The starting design is an antibody Fv modelled against the putative septation protein SpoVG from Bacillota. It sits with both variable domains on the target, reaching across strands, loops and a helix.

Target: MNITDVRIRKVETDNRMKAIASITLDDCFVIHDLRVIQGDEHLFVAMPSRKTSTGEFKDIAHPINHDTRKELEQFVIKAYEEAE

Starting design: VH: QVQLVESGGGVVRPGRSLRLSCAASGFTFSNYEMNWVRQAPGKGLEWVAYIKPGGGESYYRDSVKGRFTISRDDSKNTLYLQMNSLRTEDTAVYYCARDAHDARYYAQRFIQIYVWGLGTTVTVSS VL: DIVMTQSPLSLSVTPGEPASISCRSSQSDVNEDYLYGRDWYLQKPGHSPQLLIYLYSDRASGVPDRFSGSGSGTEYTLKISRVEAEDVGVYYCMQEGEYTATFGQGTKLEIK

A model of the two together, with the target as the first chain:
């Protein structure tokens, strides 16, 4: 799996949610509504999710291993830091 | 500075009750999920209970369900553990513990403990 | 119920030498809804626990790079490339859960 594009929209009205992101996989598939979140000491990326009838959130797209999670986060956070 | 300070521990007989408190400072308490974790003398760590911001949902390890109640007062920055029907196996140091991140922005619910209190000791003996 | 099994339960290491601690979970780290994290905690003598490694391999703030984590599925490992005197204590693995968490039984690390 190759992340071939990352689009960033910075969010300036919230001190913890820094951006909304979209990623393009292999030039052919897009995942929207990733979020760049300021944790206490570092940024992280939250996956798109939906709220269930019991109030739980479940990811609608997510990595299935941590190597992929780290790669995805690194690409999205880099794009966020480079964006104007 | 982020701090968690527990109190309310003591020595009690089996079947009695205790209420633990945890005073939080240095962060926006109302935004964080909170936990109790315990450690019996000479034993390992054991997660006990978890509560969401606002106090609407709480979860427990099976061995304490029905006997322990986790609660919070966000206006006082205080976490509580009401322990009823205490047993000798509940003897432990009890730690107040905060999750690693602000819950407003996580869609997934993870227990990832970053901030620990100093602990308060509960001894249940006949 | 999730069972977390650590190996070894006790470790005695010469300063400067490497150490390795493994953890096995009775449950997979992934389902259709989530990829769960696996963490390591250190409890130094007389202190509260502290987070060392989260999400298998990410170091918590202030943790030296001689600590590393790896793994997937049901197994994961903490490695210390060069053990120092300040590393003594009990190491716990933990599986992050949605609404629960499970610790391993602990591995005591001592200096020879």
């Amino acid at each position: 799996m190759n992340i071939t594009d990352v689009r960033i929209r910075k969010v300036e009205t919230d001190n913890r949610m820094k951006a909304i992101a979209s990623i393009t996989l292999d030039d052919c598939f897009v995942i929207h509504d990733l979020r760049v979140i300021q944790g206490d000491e570092h940024l992280f990326v939250a996956m798109p999710s939906r709220k269930t009838s019991t109030g739980e959130f479940k990811d609608i797209a997510h990595p299935i291993n941590h190597d992929t999670r780290k790669e995805l986060e690194q690409f999205v956070i880099k794009a966020y830091e480079e964006a104007e | 500075q982020v701090q968690l300070v527990e109190s309310g521990g003591g020595v009690v007989r089996p079947g009695r009750s205790l209420r633990l408190s945890c005073a939080a400072s240095g962060f926006t308490f109302s935004n964080y999920e909170m936990n109790w974790v315990r450690q019996a003398p000479g034993k390992g760590l054991e997660w006990v209970a978890y509560i969401k911001p606002g106090g609407g949902e709480s979860y427990y390890r099976d061995s304490v369900k029905g006997r322990f109640t986790i609660s919070r007062d966000d206006s006082k920055n205080t976490l509580y553990l009401q322990m009823n029907s205490l047993r000798t196996e509940d003897t432990a140091v009890y730690y107040c513990a905060r999750d690693a991140h602000d819950a407003r922005y996580y869609a997934q619910r993870f227990i990832q403990i970053y901030v620990w209190g100093l602990g308060t000791t509960v001894t249940v003996s006949s | 119920d999730i069972v977390m099994t650590q190996s070894p339960l006790s470790l005695s290491v010469t300063p400067g030498e490497p150490a390795s601690i493994s953890c096995r979970s009775s449950q997979s780290d992934v389902n259709e809804d989530y990829l769960y994290g696996r963490d390591w905690y250190l409890q130094k003598p007389g202190h509260s626990p502290q987070l060392l490694i989260y999400l298998y391999s990410d170091r918590a703030s202030g943790v030296p790079d001689r600590f590393s984590g790896s793994g997937s599925g049901t197994e994961y490992t903490l490695k210390i490339s060069r053990v120092e005197a300040e590393d003594v204590g009990v190491y716990y693995c933990m599986q992050e859960g949605e609404y629960t968490a499970t610790f391993g039984q602990g591995t005591k690390l001592e200096i020879k």

Every structure and every shift in binding here comes from computation, not experiment. Antibody residues carry H: for the heavy chain or L: for the light, while target residues have no prefix. Numbering is sequential along each chain, with no antibody scheme applied.

On the heavy side, H:Tyr105 of CDR-H3 hydrogen-bonds to Asp14 and lies against Arg16, Met17 and Ile37. H:His101 and H:Tyr106 meet Phe44, while H:Tyr32 and H:Arg98 hold Asp40. On the light side, CDR-L1 follows the target from Phe57 to His66, and CDR-L2 faces the helix bearing His66, Arg69 and Lys70.

## Step 1: CDR-H3 and CDR-L1

Is H:Y105E/L:D33H/L:Y34L harmful or helpful?

Result: Harmful, according to the prediction. The starting design remains the current lead.

Besides removing the H:Tyr105 ring, these replacements take away the acid of L:Asp33, which pairs with Lys58, and the hydroxyl of L:Tyr34, a residue hydrogen-bonded to the Phe57 backbone. The new glutamate could also repel Asp14. The variant cannot be placed reliably, so these are inferences from the old contacts.

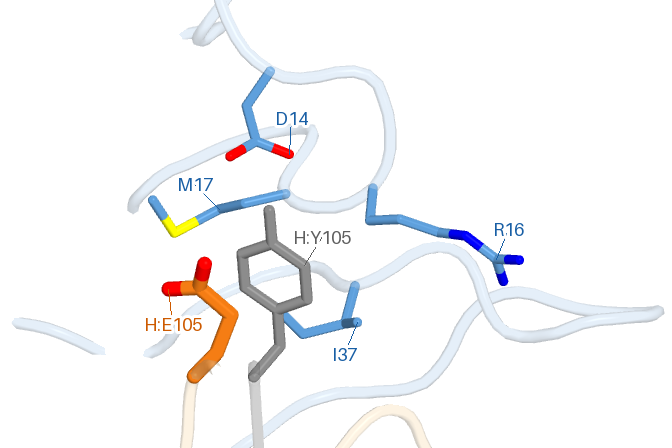
H:Y105E overlaid on the earlier pose, with the old side chain gray, the new one orange, and target residues Asp14, Arg16, Met17 and Ile37 blue. Throughout, dashed lines are the polar contacts of just the one model drawn; only those that persist from model to model count as bonds in the text.

## Step 2: Two charges and two tyrosines

Would you call the H:R98N/H:Y105L/L:D33Y/L:Y36Q variant a stronger or weaker binder?

Result: Weaker, as modelled, so it is set aside.

Neutral residues cannot keep the salt bridges from H:Arg98 to Asp40 and from L:Asp33 to Lys58. Leucine at H:105 is hydrophobic but has no hydroxyl for Asp14. L:Tyr36 has a backbone hydrogen bond with His66, making its replacement harder to judge. With no dependable structure, lost charge pairing is only a plausible cause.

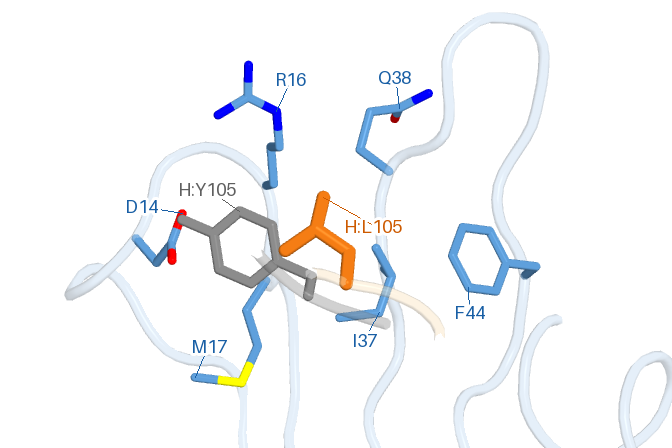
H:Y105L with target residues Asp14, Arg16, Met17, Ile37, Gln38 and Phe44.

## Step 3: Serine, methionine and tyrosine

How would you characterise the impact of H:G54S/H:H101M/L:V30Y on the bound state?

Result: The bound state is predicted to be stabilised, and this variant becomes the current lead.

H:Met101 takes over histidine's contact with Phe44, and L:Tyr30 rests on Ile64 as valine did. Both offer nonpolar surface to hydrophobic partners. Position H:54, in CDR-H2, has no lasting contact before or after.

Nearby, L:Asn31 and L:Asp33 gain backbone hydrogen bonds with His62 and Asp59 respectively, while framework residue L:Tyr54 loses its hold on His42. CDR-L1 may be better seated, but this step cannot apportion credit.

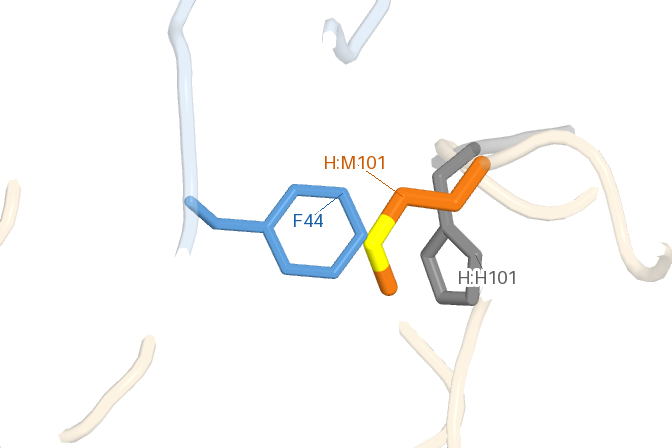
H:H101M beside the target's Phe44.

## Step 4: Loops and framework

Should we expect H:Y59R/L:Y30H/L:N31Y/L:Y54I to boost binding?

Result: No, expect a steep decline. The current lead stays.

In the lead, L:Tyr30 covers Ile64 and L:Asn31 makes its backbone bond with His62. H:Tyr59 and L:Tyr54 only graze Glu56 and His42. A more polar ring at L:30 and a bulky neighbour might unsettle CDR-L1, though the variant's position is too uncertain to confirm this.

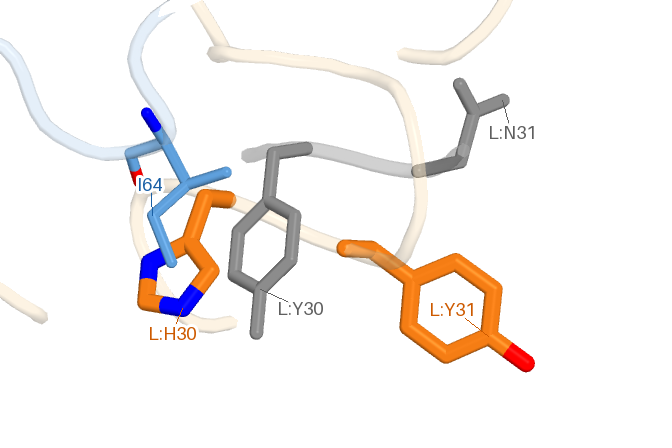
L:Y30H/L:N31Y beside the target's Ile64.

## Step 5: Phenylalanine, histidine and lysine

If H:Y106F/L:L35H/L:R59K were made, would binding suffer?

Result: Yes, predicted binding suffers badly, and nothing is carried forward.

Two replacements are conservative. H:106 keeps a ring where tyrosine met Phe44, and L:59 keeps its charge at the fringe of His42. The sharper change is at L:Leu35, which nestles among Pro63, Ile64, Asn65 and Arg69. A polar ring there is the natural suspect, but it is not tested alone here and no trustworthy pose emerges.

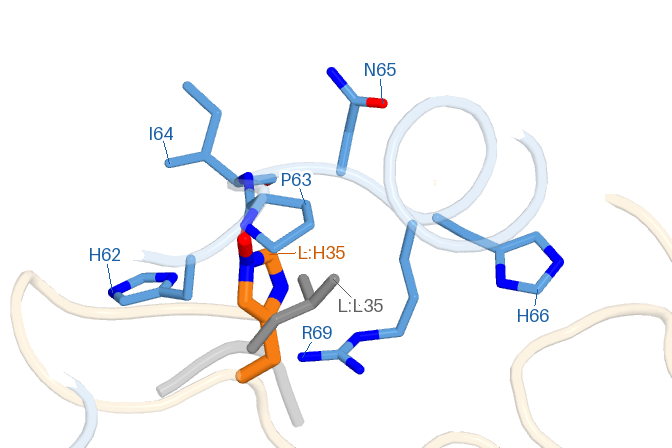
L:L35H with target residues His62, Pro63, Ile64, Asn65, His66 and Arg69.

## Step 6: Lysine, alanine and methionine

Does H:R98K/H:Q108A/L:Y34M weaken or strengthen binding?

Result: It weakens computed binding, leaving the current lead in place.

H:Lys98 preserves the salt bridge to Asp40, and H:108 has no regular partner in either form. The visible loss is at L:34. Tyrosine bonds to the Phe57 backbone and leans on Lys58, whereas methionine merely brushes Asp59 and His62. That loss may explain the decline, which comes despite L:Tyr54 regaining its hydrogen bond to His42.

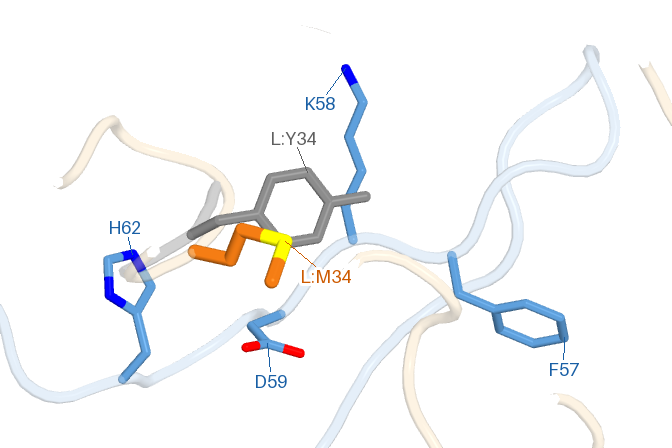
L:Y34M with target residues Phe57, Lys58, Asp59 and His62.

## Step 7: Redistributing bulk

Is H:A107Y/L:N31Y/L:G37L/L:Y56N harmful or helpful?

Result: Very harmful, the modelling suggests, so the current lead is unchanged.

Three positions grow: H:Ala107 at the edge of Asp59, L:Asn31 beside His62, and L:Gly37, which has no consistent target contact. Meanwhile L:56 gives up the ring that lies against His66. Crowding or reshaping of CDR-L1 is possible, since glycine allows backbone conformations that leucine disfavors, but there is no reliable complex to inspect.

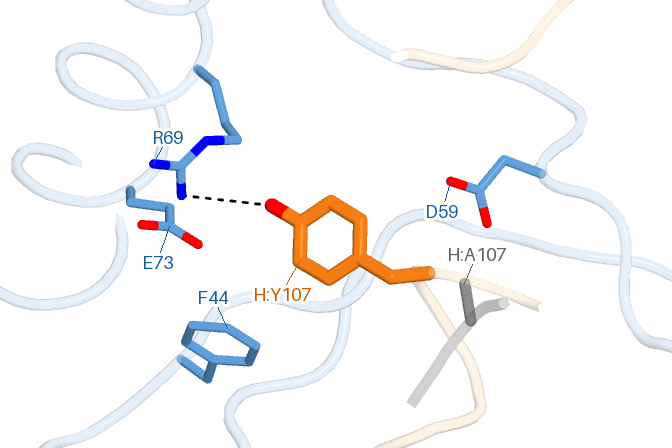
H:A107Y with target residues Phe44, Asp59, Arg69 and Glu73.

## Step 8: Histidine at H:101

If H:M101H were made, would you call the result a stronger or weaker binder?

Result: Neither; the prediction is comparable to before. The current lead keeps methionine.

The restored histidine only skims Phe44, where methionine sits closely, and L:Tyr54 recovers its hydrogen bond to His42. Either residue appears acceptable, so methionine is unlikely to be the main source of the gain in step 3.

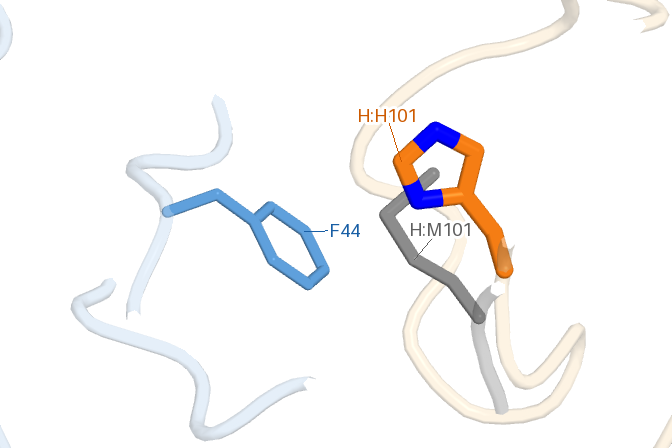
H:M101H beside the target's Phe44.

## Step 9: Small polar side chains

How would you characterise the impact of H:A100S/H:Y105T/L:L35N on the bound state?

Result: The modelled bound state is strongly destabilised, and the variant is dropped.

H:Ala100 has only a glancing contact with Asp40, but the other two positions are well embedded. Threonine is probably too short to span Arg16, Met17 and Ile37 as H:Tyr105 does. Asparagine puts a polar amide where L:Leu35 meets Pro63 and Ile64. Lost hydrophobic contact is a reasonable reading, although the new arrangement is unresolved.

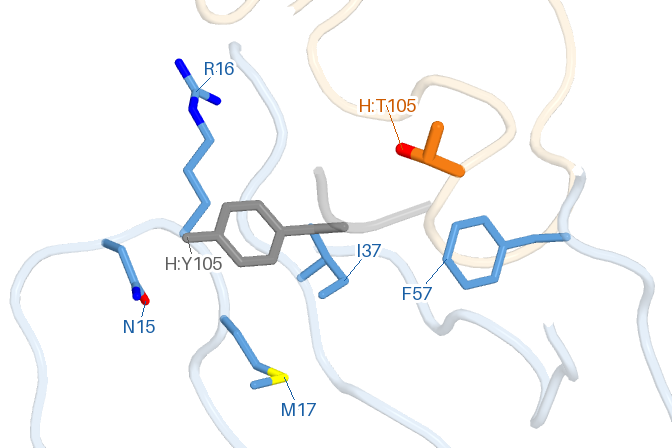
H:Y105T overlaid on the earlier pose, with target residues Asn15, Arg16, Met17, Ile37 and Phe57.

## Step 10: Three tyrosines

Should we expect H:Y32H/H:Y105F/L:Y36T to boost binding?

Result: No, expect a large decline. The current lead stands.

In the lead, H:Tyr32 of CDR-H1 hydrogen-bonds to Arg16 and Asp40, which the shorter histidine may not reach. Phenylalanine keeps the ring that H:105 lays against Arg16, Met17 and Ile37, and L:Tyr36 has no persistent target contact at this stage. Without a credible pose for the variant, the contacts do not fully explain so large a drop.

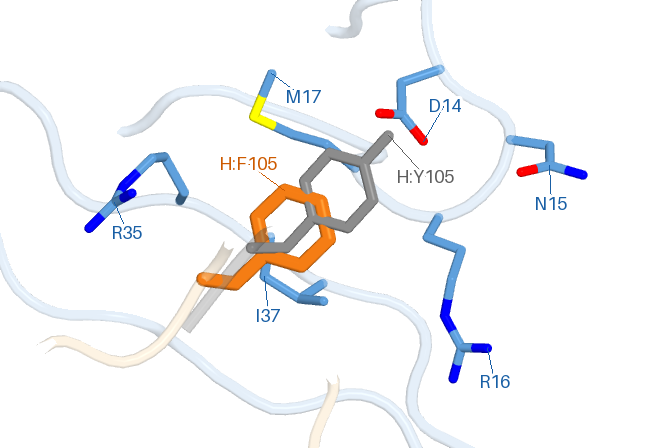
H:Y105F with target residues Asp14, Asn15, Arg16, Met17, Arg35 and Ile37.

## Step 11: Glycine at H:54

If H:S54G were made, would binding suffer?

Result: No, it is predicted to hold about steady. Serine stays in the current lead.

Neither residue engages the target consistently, and a hydrogen bond from L:Ser57 to Lys70 disappears at little apparent cost. Two of the replacements from step 3 have now been reversed individually with little effect. That points to L:V30Y as the likeliest contributor, though only by elimination.

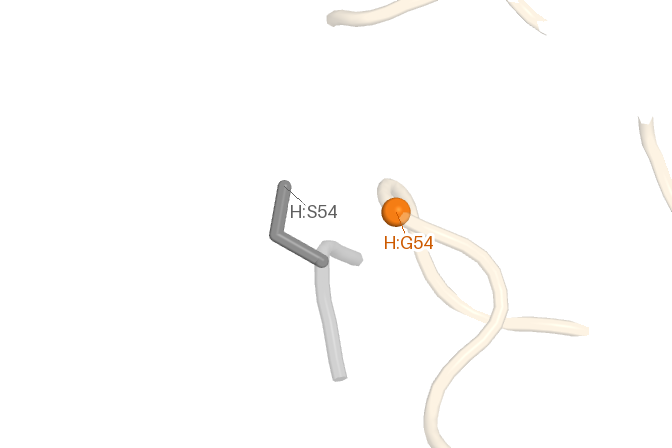
H:S54G, with no target residue near enough to be drawn.

## Step 12: Glutamate in CDR-L2

Does L:Y56E weaken or strengthen binding?

Result: It greatly strengthens predicted binding, and the variant becomes the current lead.

Glutamate lies against His66 just as tyrosine did. Its neighbours adjust: L:Leu55 gains a backbone hydrogen bond with Arg69, L:Ser57 trades its earlier bond to Lys70 for a backbone one, and L:Tyr54 settles against His42.

This single replacement earns the credit, but the mechanism is an inference. An acid may suit a helix carrying Arg69 and Lys70 and let the loop sit better, outweighing the like charge of nearby Asp67. The asparagine tried here in step 7 offers no such charge and came with other changes.

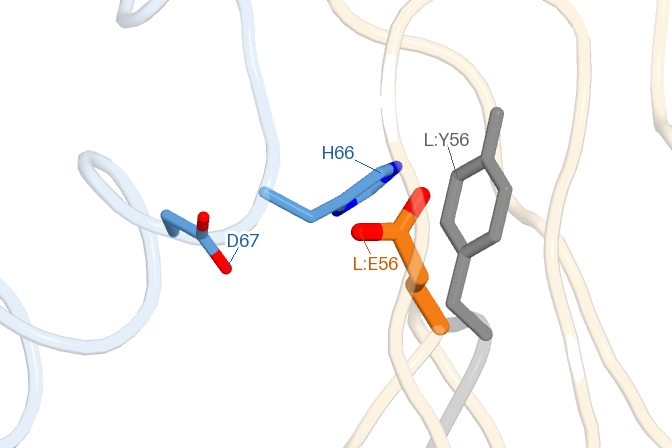
L:Y56E with target residues His66 and Asp67.

## Step 13: Three rings and an acid

Is H:E57H/H:A107Y/H:Q108H/L:L55D harmful or helpful?

Result: Helpful, going by the prediction. All four replacements join the current lead.

H:His57 removes an acid that sat close to the target's Glu56. H:Tyr107 reaches Phe44, whereas alanine touched Phe57. H:His108 lies against Phe57 and Asp59 and hydrogen-bonds to the latter, which glutamine scarcely reached. L:Asp55 keeps leucine's contacts with His66 and Arg69 while bringing negative charge to the basic patch.

Any of these could contribute. H:A107Y also appears in step 7, a reminder that a poor combination does not condemn each of its members.

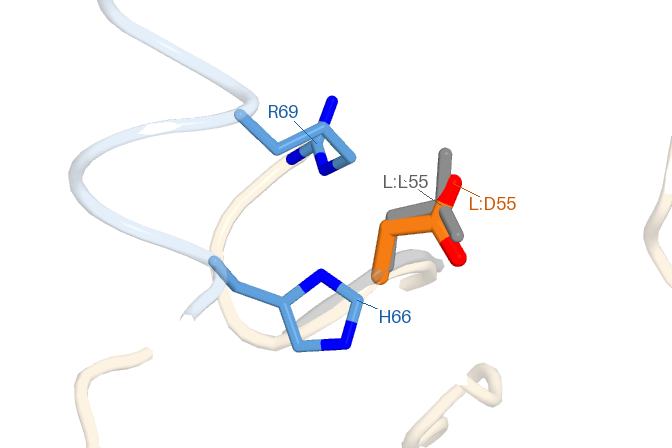
L:L55D with target residues His66 and Arg69.

## Step 14: Histidine at L:35

With L:L35H alone, would you call the result a stronger or weaker binder?

Result: Much weaker, as computed. The current lead keeps leucine.

L:Leu35 fits against Pro63, Ile64, Asn65, His66 and Arg69, where a target loop runs into the helix. With histidine, the antibody no longer finds a well-defined position. A polar ring probably suits this niche poorly, and this replacement could by itself account for step 5.

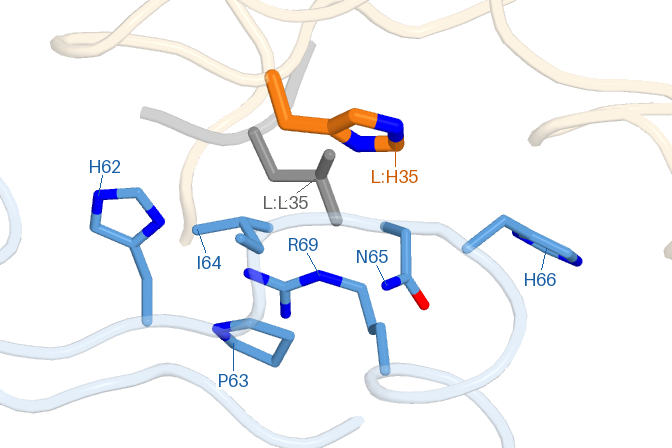
L:L35H among target residues His62, Pro63, Ile64, Asn65, His66 and Arg69.

## Step 15: Phenylalanine at L:35

How would you characterise the impact of L:L35F on the bound state?

Result: The bound state is predicted to be destabilised, so leucine stays.

Phenylalanine retains all of leucine's partners and adds His62. Elsewhere, L:Tyr34 gains contact with Phe57 and L:Asp55 a backbone bond with His66, while H:His108 stops resting against Asp59. The contacts alone do not explain the decline. Phenylalanine may fare better than histidine because it is hydrophobic, yet its larger, flat ring may fit less comfortably than branched leucine.

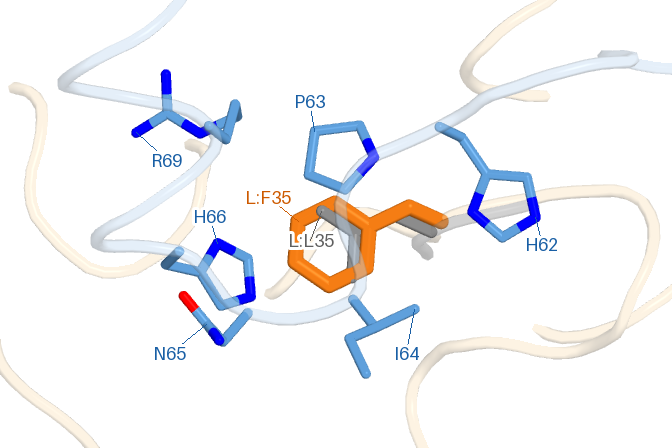
L:L35F among target residues His62, Pro63, Ile64, Asn65, His66 and Arg69.

## What SpoVG wants from a binder

The best design overall comes from step 13 and is predicted to bind far better than the start. It carries H:G54S/H:E57H/H:H101M/H:A107Y/H:Q108H and L:V30Y/L:L55D/L:Y56E.

Final design: VH: QVQLVESGGGVVRPGRSLRLSCAASGFTFSNYEMNWVRQAPGKGLEWVAYIKPSGGHSYYRDSVKGRFTISRDDSKNTLYLQMNSLRTEDTAVYYCARDAMDARYYYHRFIQIYVWGLGTTVTVSS VL: DIVMTQSPLSLSVTPGEPASISCRSSQSDYNEDYLYGRDWYLQKPGHSPQLLIYDESDRASGVPDRFSGSGSGTEYTLKISRVEAEDVGVYYCMQEGEYTATFGQGTKLEIK

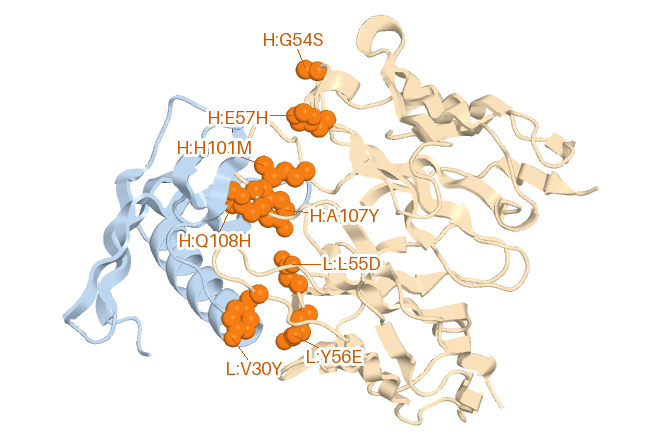
The whole final complex, with the target pale blue, the binder pale orange, and side chains that differ from the start as orange spheres.

The predictions most clearly favor leucine at L:35, tucked against Pro63 and Ile64, and glutamate at L:56, beside His66. Both preferences rest on single replacements. More broadly, they favor an acidic CDR-L2 facing Arg69 and Lys70, with L:Asp58 supplying the salt bridges.

Evidence from combined replacements is softer. In CDR-L1 it supports tyrosine at L:30 for Ile64, aspartate at L:33 for Lys58, and tyrosine at L:34 for Phe57 and Lys58. In the heavy chain it supports H:Tyr32 and a positive charge at H:98 for Asp40, tyrosine at H:105 across Asp14, Arg16 and Ile37, and rings at H:107 and H:108 for Phe44, Phe57 and Asp59. Positions H:54 and H:101 each accept both residues tried.

The predictions argue against histidine or phenylalanine at L:35. More tentatively, they disfavor bulk at L:31, replacing H:Tyr105, removing the charged partners of Asp40 and Lys58, and leaving an acid at H:57 beside the target's Glu56.